Q: The target is a MaoC family dehydratase from Chryseobacterium: MIIINNFNEYRSLEGQMIGISAWHTIDQDQINRFADATLDNQWIHTDKERAEKDGPFKSTIAHGYLTLSLIPYLWKQIADVRNVKMEINYGIENLKFGDAVPVNSEVKLQAMVKSVINLRGTVKAVVEAKLLIKDHIKPAYTGDVVFLYHFKD

The starting nanobody, numbered sequentially, is: QVQLQQSGGGLVQAGGSLRLSCAASGRLKSFLLMGWFRQAPGKEREFVGGIIVPLSRTTYADSVRGRFTISRDDAKATVYLQMNSLKPEDTAVYYCATSKVVVSGELYEDLDIWGQGTQVTVSS

In silico complex, binder last:
């Protein structure tokens, strides 16, 4: 985990792959809780028997948006941005979903700092995010996560 | 295919100084970090110090803090370990190391690209 104390340090990381998170297992309980929270209880995510028999995968799968929603948790394992008055998840650009994530798959986030600019005291950081799936060639997704920061002082 | 070529080292009297060099086969900015390690005979390899390259942020083991300094030369793609006030207990084979991918948690753990090693001997 890399500590980033201010804009100048963050900008110095431009072009760097700054780390990979630990493996995280997406189990059926996590999928079911996300399904309930988002009102997306489609059988491919929640009905084990039907997903195994009738689905294109031999299991239930995580929602694509569940895998994306893990970014704040996984990102904090890679970087600790300190001395912040405010942090905003501003957007995601160029998001492309790849392989489906079967239940009990292990995933990890790979992060590269693409750009860091200061817009009149608002720092905009663009981080290329790639969610890797254990034993898969293709990622679950790639995308450019946009964070906004106001640093103290 | 990153390679680390070490140089420096040798025999020095206690209180003396040596500078070790670790030259990378590519640009230093291609690496997030570089670590220095040492292994004395019959002992396990231990962390000496390291640098987060883009930040020039250094960290040292307690046993060498204040005596050893890590620096870099981007033009030569080289990281240095300046060792001052050397003691007989600093006698070891010294290694530099890095990795293409740094796993979260301990920054200088599980490094997979190692220099060939450099002997440092400090006589009393």
């Amino acid at each position: 985990m890399i500590i980033i104390n201010n804009f100048n340090e963050y900008r110095s990381l431009e072009g760097q792959m700054i780390g990979i998170s630990a493996w995280h297992t997406i189990d059926q309980d996590q999928i079911n809780r996300f399904a309930d929270a988002t009102l997306d209880n489609q059988w491919i995510h929640t009905d084990k028997e039907r997903a195994e028999k009738d689905g294109p995968f031999k299991s239930t799968i995580a929602h694509g948006y569940l895998t994306l929603s893990l970014i704040p948790y996984l990102w904090k394992q890679i970087a600790d941005v300190r001395n912040v008055k405010m942090e905003i998840n501003y957007g995601i650009e160029n998001l492309k979903f790849g392989d489906a994530v079967p239940v009990n798959s292990e995933v990890k986030l790979q992060a590269m700092v693409k750009s860091v600019i200061n817009l009149r005291g608002t720092v905009k950081a663009v981080v290329e995010a790639k969610l890797l799936i254990k034993d898969h060639i293709k990622p679950a997704y790639t995308g450019d996560v946009v964070f906004l920061y106001h640093f103290k002082d | 295919q990153v390679q680390l070529q070490q140089s420096g080292g040798g025999l020095v009297q206690a209180g003396g100084s040596l500078r070790l060099s670790c030259a990378a086969s590519g640009r230093l900015k291609s690496f997030l970090l570089m670590g220095w390690f040492r292994q004395a005979p019959g002992k396990e390899r231990e962390f000496v110090g390291g640098i987060i390259v883009p930040l020039s942020r250094t960290t040292y083991a307690d046993s060498v803090r204040g005596r050893f300094t890590i620096s870099r030369d981007d033009a030569k793609a080289t990281v240095y370990l300046q060792m001052n006030s050397l003691k007989p207990e600093d006698t070891a084979v010294y290694y530099c190391a890095t990795s293409k991918v740094v796993v979260s948690g301990e920054l200088y753990e599980d490094l997979d690209i190692w220099g060939q090693g450099t002997q440092v001997t400090v006589s009393s």

A: All structures and binding effects here are computed predictions, not experimental findings.

Q: The first candidate puts serine in place of the binder's Pro54, which rests against target Leu13 and Gln16, and methionine in place of Ser104, which touches target Ser21 and Gln77 and hydrogen-bonds to the Ile20 and Ala22 backbones. Would that be a step backward?

A: Yes, predicted binding worsens. Ser54 only grazes the target, while Met104 keeps the Ile20 bond and leans on Ala22 but loses the other contacts. Either loss could be responsible. The start remains the baseline.

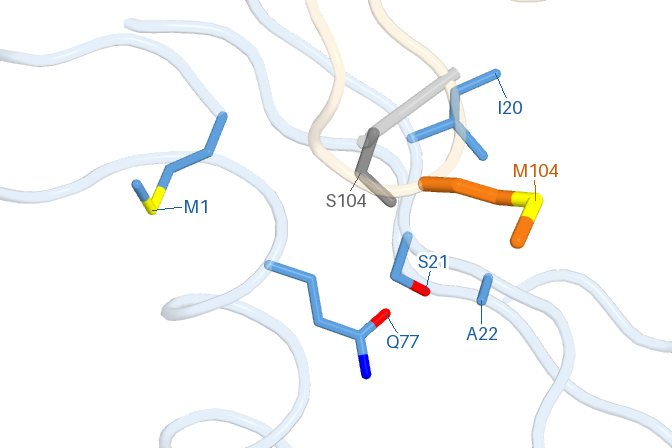
Methionine in place of Ser104 near target Ile20 and Ala22, with the old side chain gray, the new orange and the target blue. These views use one predicted model apiece and draw its polar contacts as dashes; the text follows the consensus of the predictions, so the two can differ.

Q: What does histidine in place of Leu32, with leucine in place of Arg57, do to the complex's strength? Leu32 contacts target Ile2 and Ile18; Arg57 salt-bridges target Glu9 and bonds to Ile3's backbone.

A: It weakens it greatly in the prediction, leaving no reliable pose. Leucine cannot form the salt bridge, and histidine may suit the greasy isoleucines poorly.

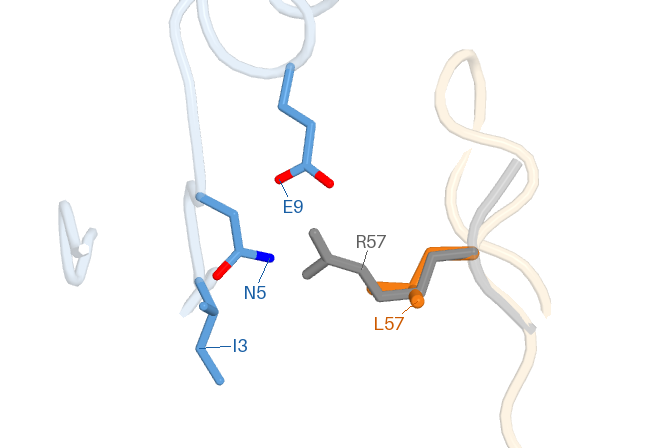
Leucine in place of Arg57, overlaid on the earlier pose near target Ile3 and Glu9.

Q: With asparagine in place of Leu32 and tyrosine in place of Leu55, which lies against target Glu9 and Leu13, does the binder hold on differently?

A: Yes, it is predicted to lose hold badly, with no clear placement. Asparagine may sacrifice hydrophobic contact, and tyrosine may be too bulky.

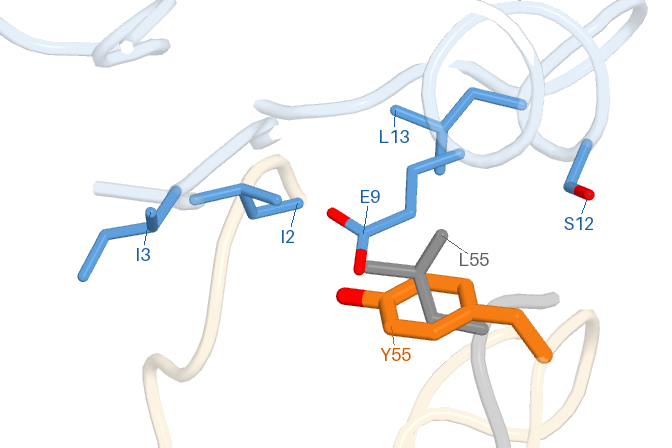
Tyrosine in place of Leu55, overlaid near target Glu9 and Leu13.

Q: In what direction, if any, would binding move with asparagine in place of Leu32 and isoleucine in place of Lys100, which grazes target Met17?

A: Far downward, by prediction, with no dependable pose. Suspicion falls on losing Leu32, though it never changes alone.

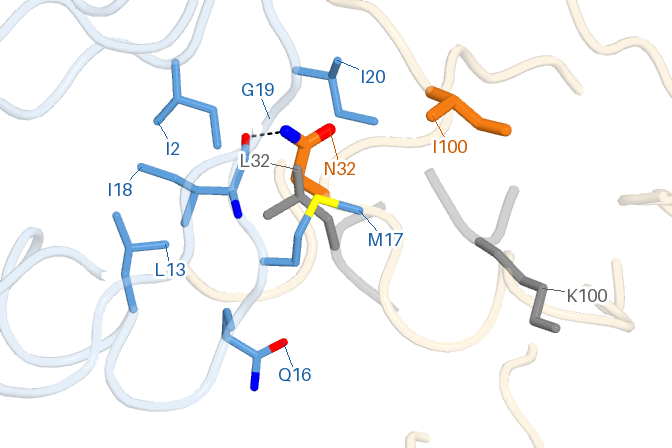
Asparagine and isoleucine in place of Leu32 and Lys100, near target Ile2, Met17 and Ile18.

Q: Next come arginine in place of Lys29, glutamate of Leu55, serine of Gly105 and glycine of Leu107. The Lys29 and Gly105 backbones bond to target Gln16 and Met1 respectively; Leu107 brushes target Met1 and Ile2. Is this a step backward?

A: Yes, predicted binding worsens sharply, and the pose is unresolved. Repulsion between Glu55 and target Glu9 is one possible cause.

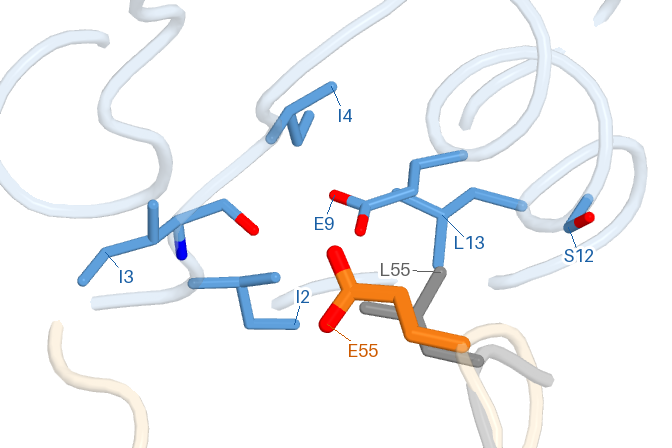
Glutamate in place of Leu55, overlaid near target Glu9 and Leu13.

Q: What do glutamate in place of Pro54, beside target Leu13, and isoleucine in place of Arg57, target Glu9's partner, do to the complex?

A: They weaken the modelled complex severely, leaving its geometry uncertain. Adding negative charge while removing positive charge probably suits the Glu9 region poorly.

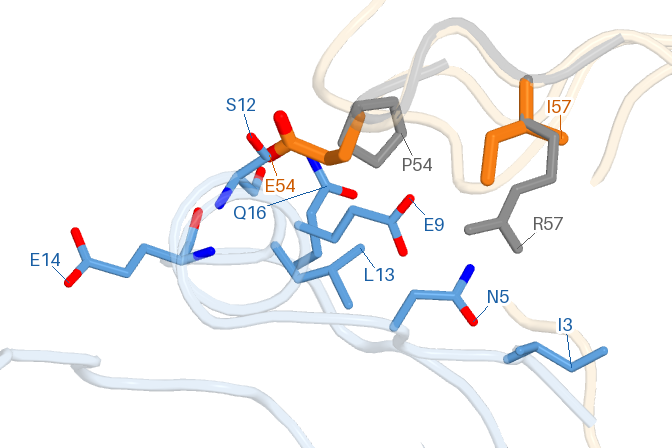
Glutamate and isoleucine in place of Pro54 and Arg57, overlaid near target Glu9 and Leu13.

Q: Take isoleucine in place of Phe31, which skims target Gln16, plus arginine and tyrosine in place of Leu55 and Arg57, both touching target Glu9. Does the hold change?

A: Yes, the expected hold is far weaker, with no settled pose. Arginine at 55 apparently cannot stand in for Arg57 in this combination.

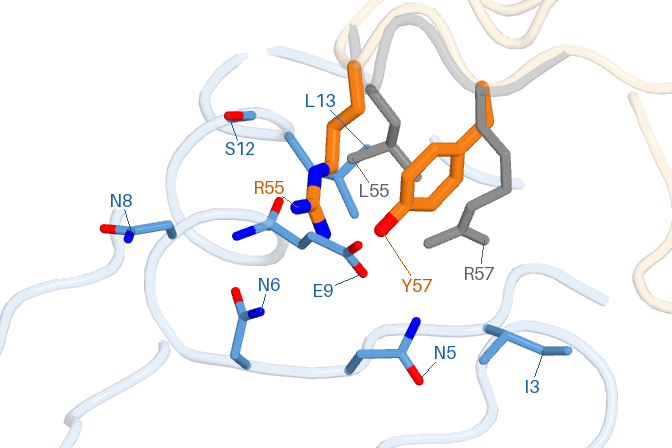
Arginine and tyrosine in place of Leu55 and Arg57, overlaid near target Glu9 and Leu13.

Q: Which way would binding move with arginine in place of Pro54, against target Leu13 and Gln16, and alanine in place of Ser104, bonded to target Ile20 and Ala22?

A: Upward in the prediction, making this the baseline. Arg54 lies along target Ser12, Leu13 and Gln16, hydrogen-bonding to Gln16 and Glu14's backbone. Ala104 keeps the Ile20 bond and meets target Gln77 and Ile78. Binder Leu32 gains contact with Gln16, while Lys29 loses its bond there. Arginine's reach may help, but so may alanine's compact fit.

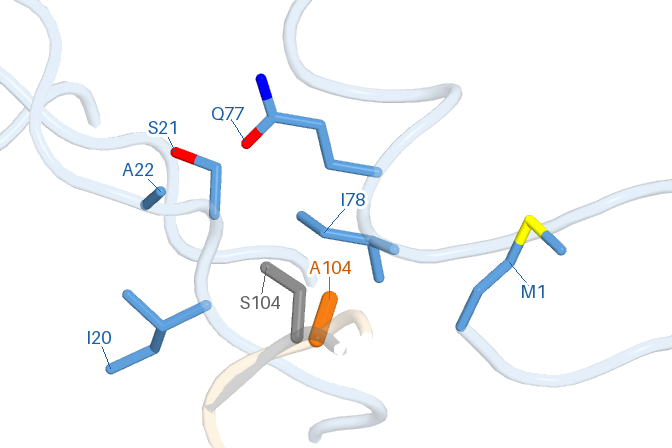
Alanine in place of Ser104, near target Ile20, Gln77 and Ile78.

Q: Would asparagine in place of Phe31, near target Gln16, and tyrosine in place of the newly bonded Arg54 be a step backward?

A: Yes, a large predicted one, without a trustworthy pose. Tyrosine probably cannot reproduce arginine's hydrogen bonds, though Asn31 may also unsettle its loop.

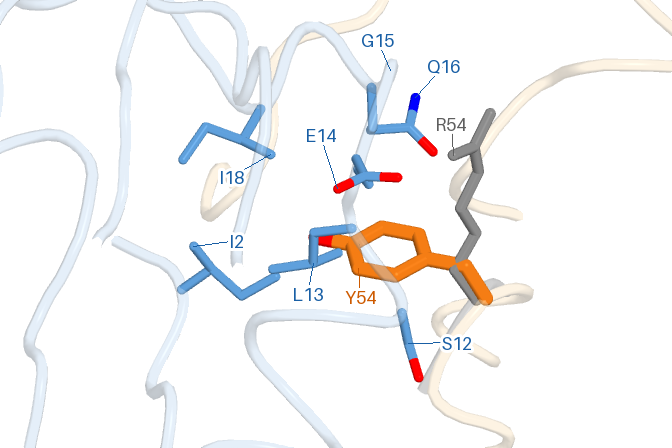
Tyrosine in place of Arg54, overlaid near target Glu14 and Gln16.

Q: Consider tyrosine in place of both Lys29 and Leu55, alanine of Ser30 and leucine of Val103. Lys29 and Ser30 graze target Gln16, Val103 skims target Ile20 and Ser21, and Leu55 contacts target Ile2, Glu9 and Leu13. What happens to the complex's strength?

A: Its computed strength falls steeply, and no pose is convincing. Crowding by Tyr55 is again plausible but unproven.

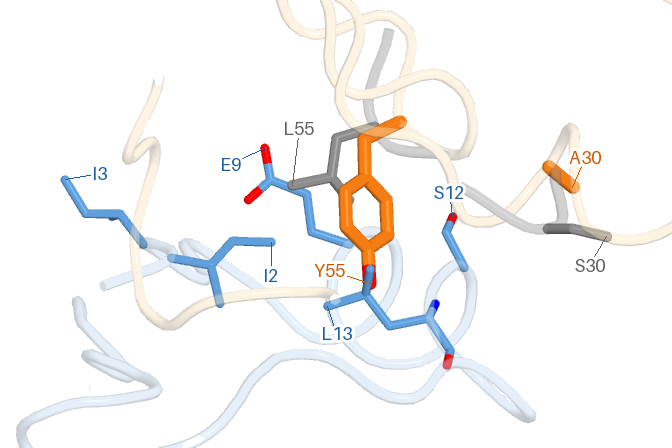
Tyrosine and alanine in place of Leu55 and Ser30, overlaid with target Ile2, Glu9 and Leu13.

Q: Does the hold differ with isoleucine in place of Ser30, asparagine of Leu55, leucine of Arg57 and methionine of Val102? Beyond the target's Gln16 and Glu9 contacts, this involves Val102's backbone bond to target Ile20.

A: Yes, the modelled hold is much poorer, with no reliable placement. Losing both packing and charge pairing at Glu9 seems a likely cause.

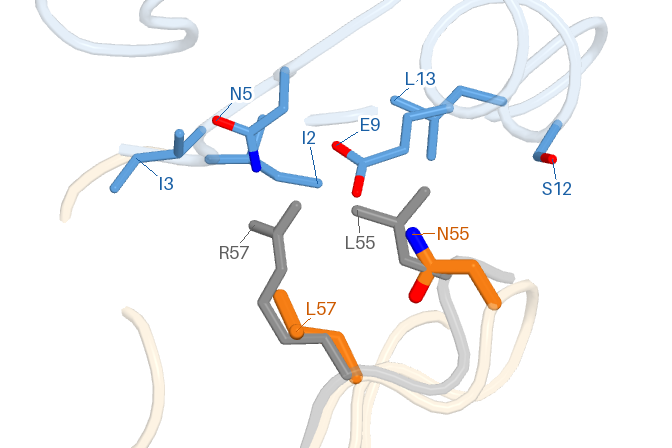
Asparagine and leucine in place of Leu55 and Arg57, overlaid near target Glu9 and Leu13.

Q: Now leucine goes in place of Val53, which has no lasting target contact. Proline returns in place of Arg54, bonded to target Glu14 and Gln16, and serine in place of Ala104, against target Gln77 and Ile78. Which way does binding move?

A: Predicted binding stays about level, so the baseline stands. Pro54, Ser104 and Lys29 regain their original contacts, Leu32 leaves target Gln16, and Leu53 stays off the target. Leu53 might indirectly offset the reversals.

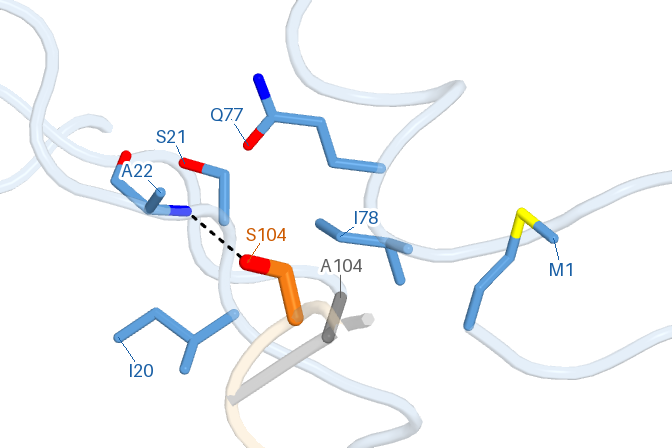
Serine in place of Ala104, near target Ser21, Ala22 and Gln77.

Q: Would valine in place of Leu32, threonine of Arg54 and isoleucine of Leu107 be a step backward? Leu32 touches target Gln16 and Ile18, Arg54 has those same bonds, and Leu107 brushes target Met1.

A: Yes, predicted binding is far worse and the pose unclear. The shorter Val32 and Thr54 may fail to reach their partners.

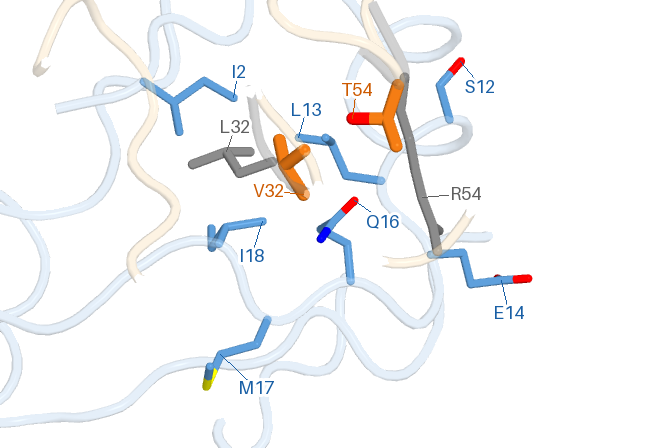
Valine and threonine in place of Leu32 and Arg54, overlaid near target Gln16 and Ile18.

Q: What do threonine in place of both Leu28 and Val102, phenylalanine of Lys100 and tyrosine of Val101 do to the complex? Leu28 has no steady partner; on the target, Lys100 grazes Met17, Val101 contacts Met17 and Ile20, and Val102 bonds to Ile20.

A: They strengthen it in the prediction and join the baseline. Phe100's backbone bonds to target Gln16, and Tyr101 covers target Met17, Ile18 and Ile20. Thr102 touches target Ile2, pairs backbones with Ile18 and Ile20, and offers its hydroxyl to Ile18's backbone. Thr28 stays clear.

Elsewhere, the binder's Ser30 and Arg54 backbones gain bonds to target Gln16 and Ser12 respectively, and Ala104 meets target Ala22. Closer pairing with the target strand likely helps, though no single swap can be credited.

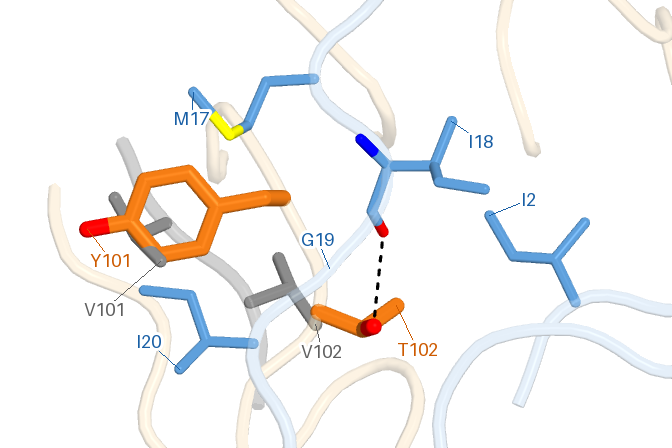
Tyrosine and threonine in place of Val101 and Val102, near target Met17, Ile18 and Ile20.

Q: Does the hold change with isoleucine in place of Arg54, serine of Arg57, histidine of Phe100 and glutamine of Tyr101? The arginines engage the target around Glu9 and Leu13, the aromatics from Gln16 to Ile20.

A: Yes, it is predicted to loosen drastically, with no credible pose. Losing the arginines' bonds and tyrosine's packing together could explain it.

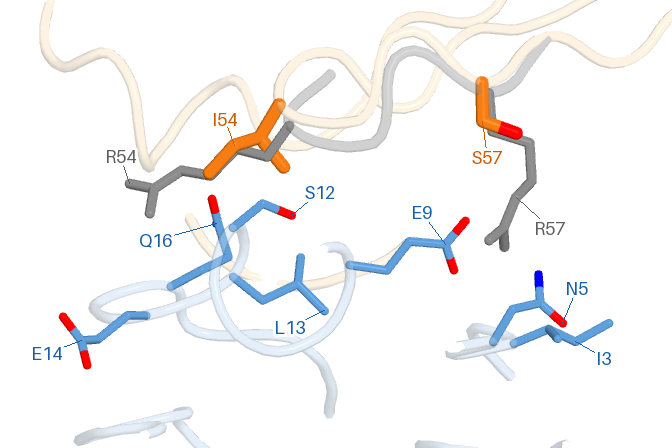
Isoleucine and serine in place of Arg54 and Arg57, overlaid near target Glu9, Glu14 and Gln16.

Q: Where would binding go with leucine in place of both Phe31 and Val53, and asparagine in place of Ser56? Only Phe31 touches the target, lightly, at Gln16.

A: Upward, as computed, so these swaps are kept. Leu31 still only grazes Gln16, and Leu53 and Asn56 make no lasting contact, so the contacts do not explain the gain.

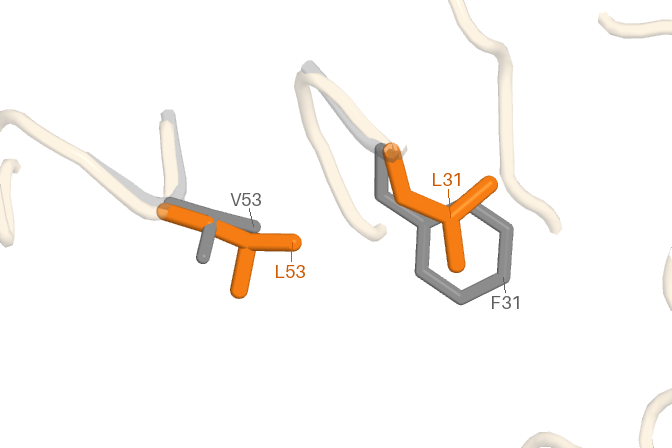
Leucine in place of Phe31 and Val53, with no target residue close enough to draw.

Q: Which design is best overall?

A: That latest baseline, predicted to bind far better than the start, with a confidently modelled interface: QVQLQQSGGGLVQAGGSLRLSCAASGRTKSLLLMGWFRQAPGKEREFVGGIILRLNRTTYADSVRGRFTISRDDAKATVYLQMNSLKPEDTAVYYCATSFYTVAGELYEDLDIWGQGTQVTVSS

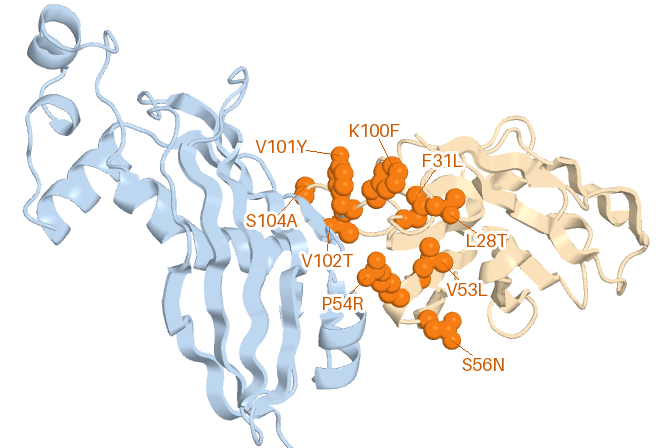
The final complex, target pale blue and binder pale orange, with side chains that differ from the start as orange spheres.

Q: What does this target want from a binder?

A: The predictions favor a CDR3 loop that pairs backbones with target Ile18 and Ile20, using aromatic Phe100 and Tyr101, hydroxyl-bearing Thr102 and a small residue at 104, while Gly105 bonds to target Met1. They also favor hydrophobic Leu32 against target Ile2 and Ile18, Leu55 against the target helix, and positive Arg57 opposite target Glu9. Arginine suits binder position 54, although proline is workable.

They disfavor combinations that replace Leu32, Leu55 or Arg57, bring acidic residues near target Glu9, or put methionine at 104. Since the swaps always come in groups, each preference remains an inference.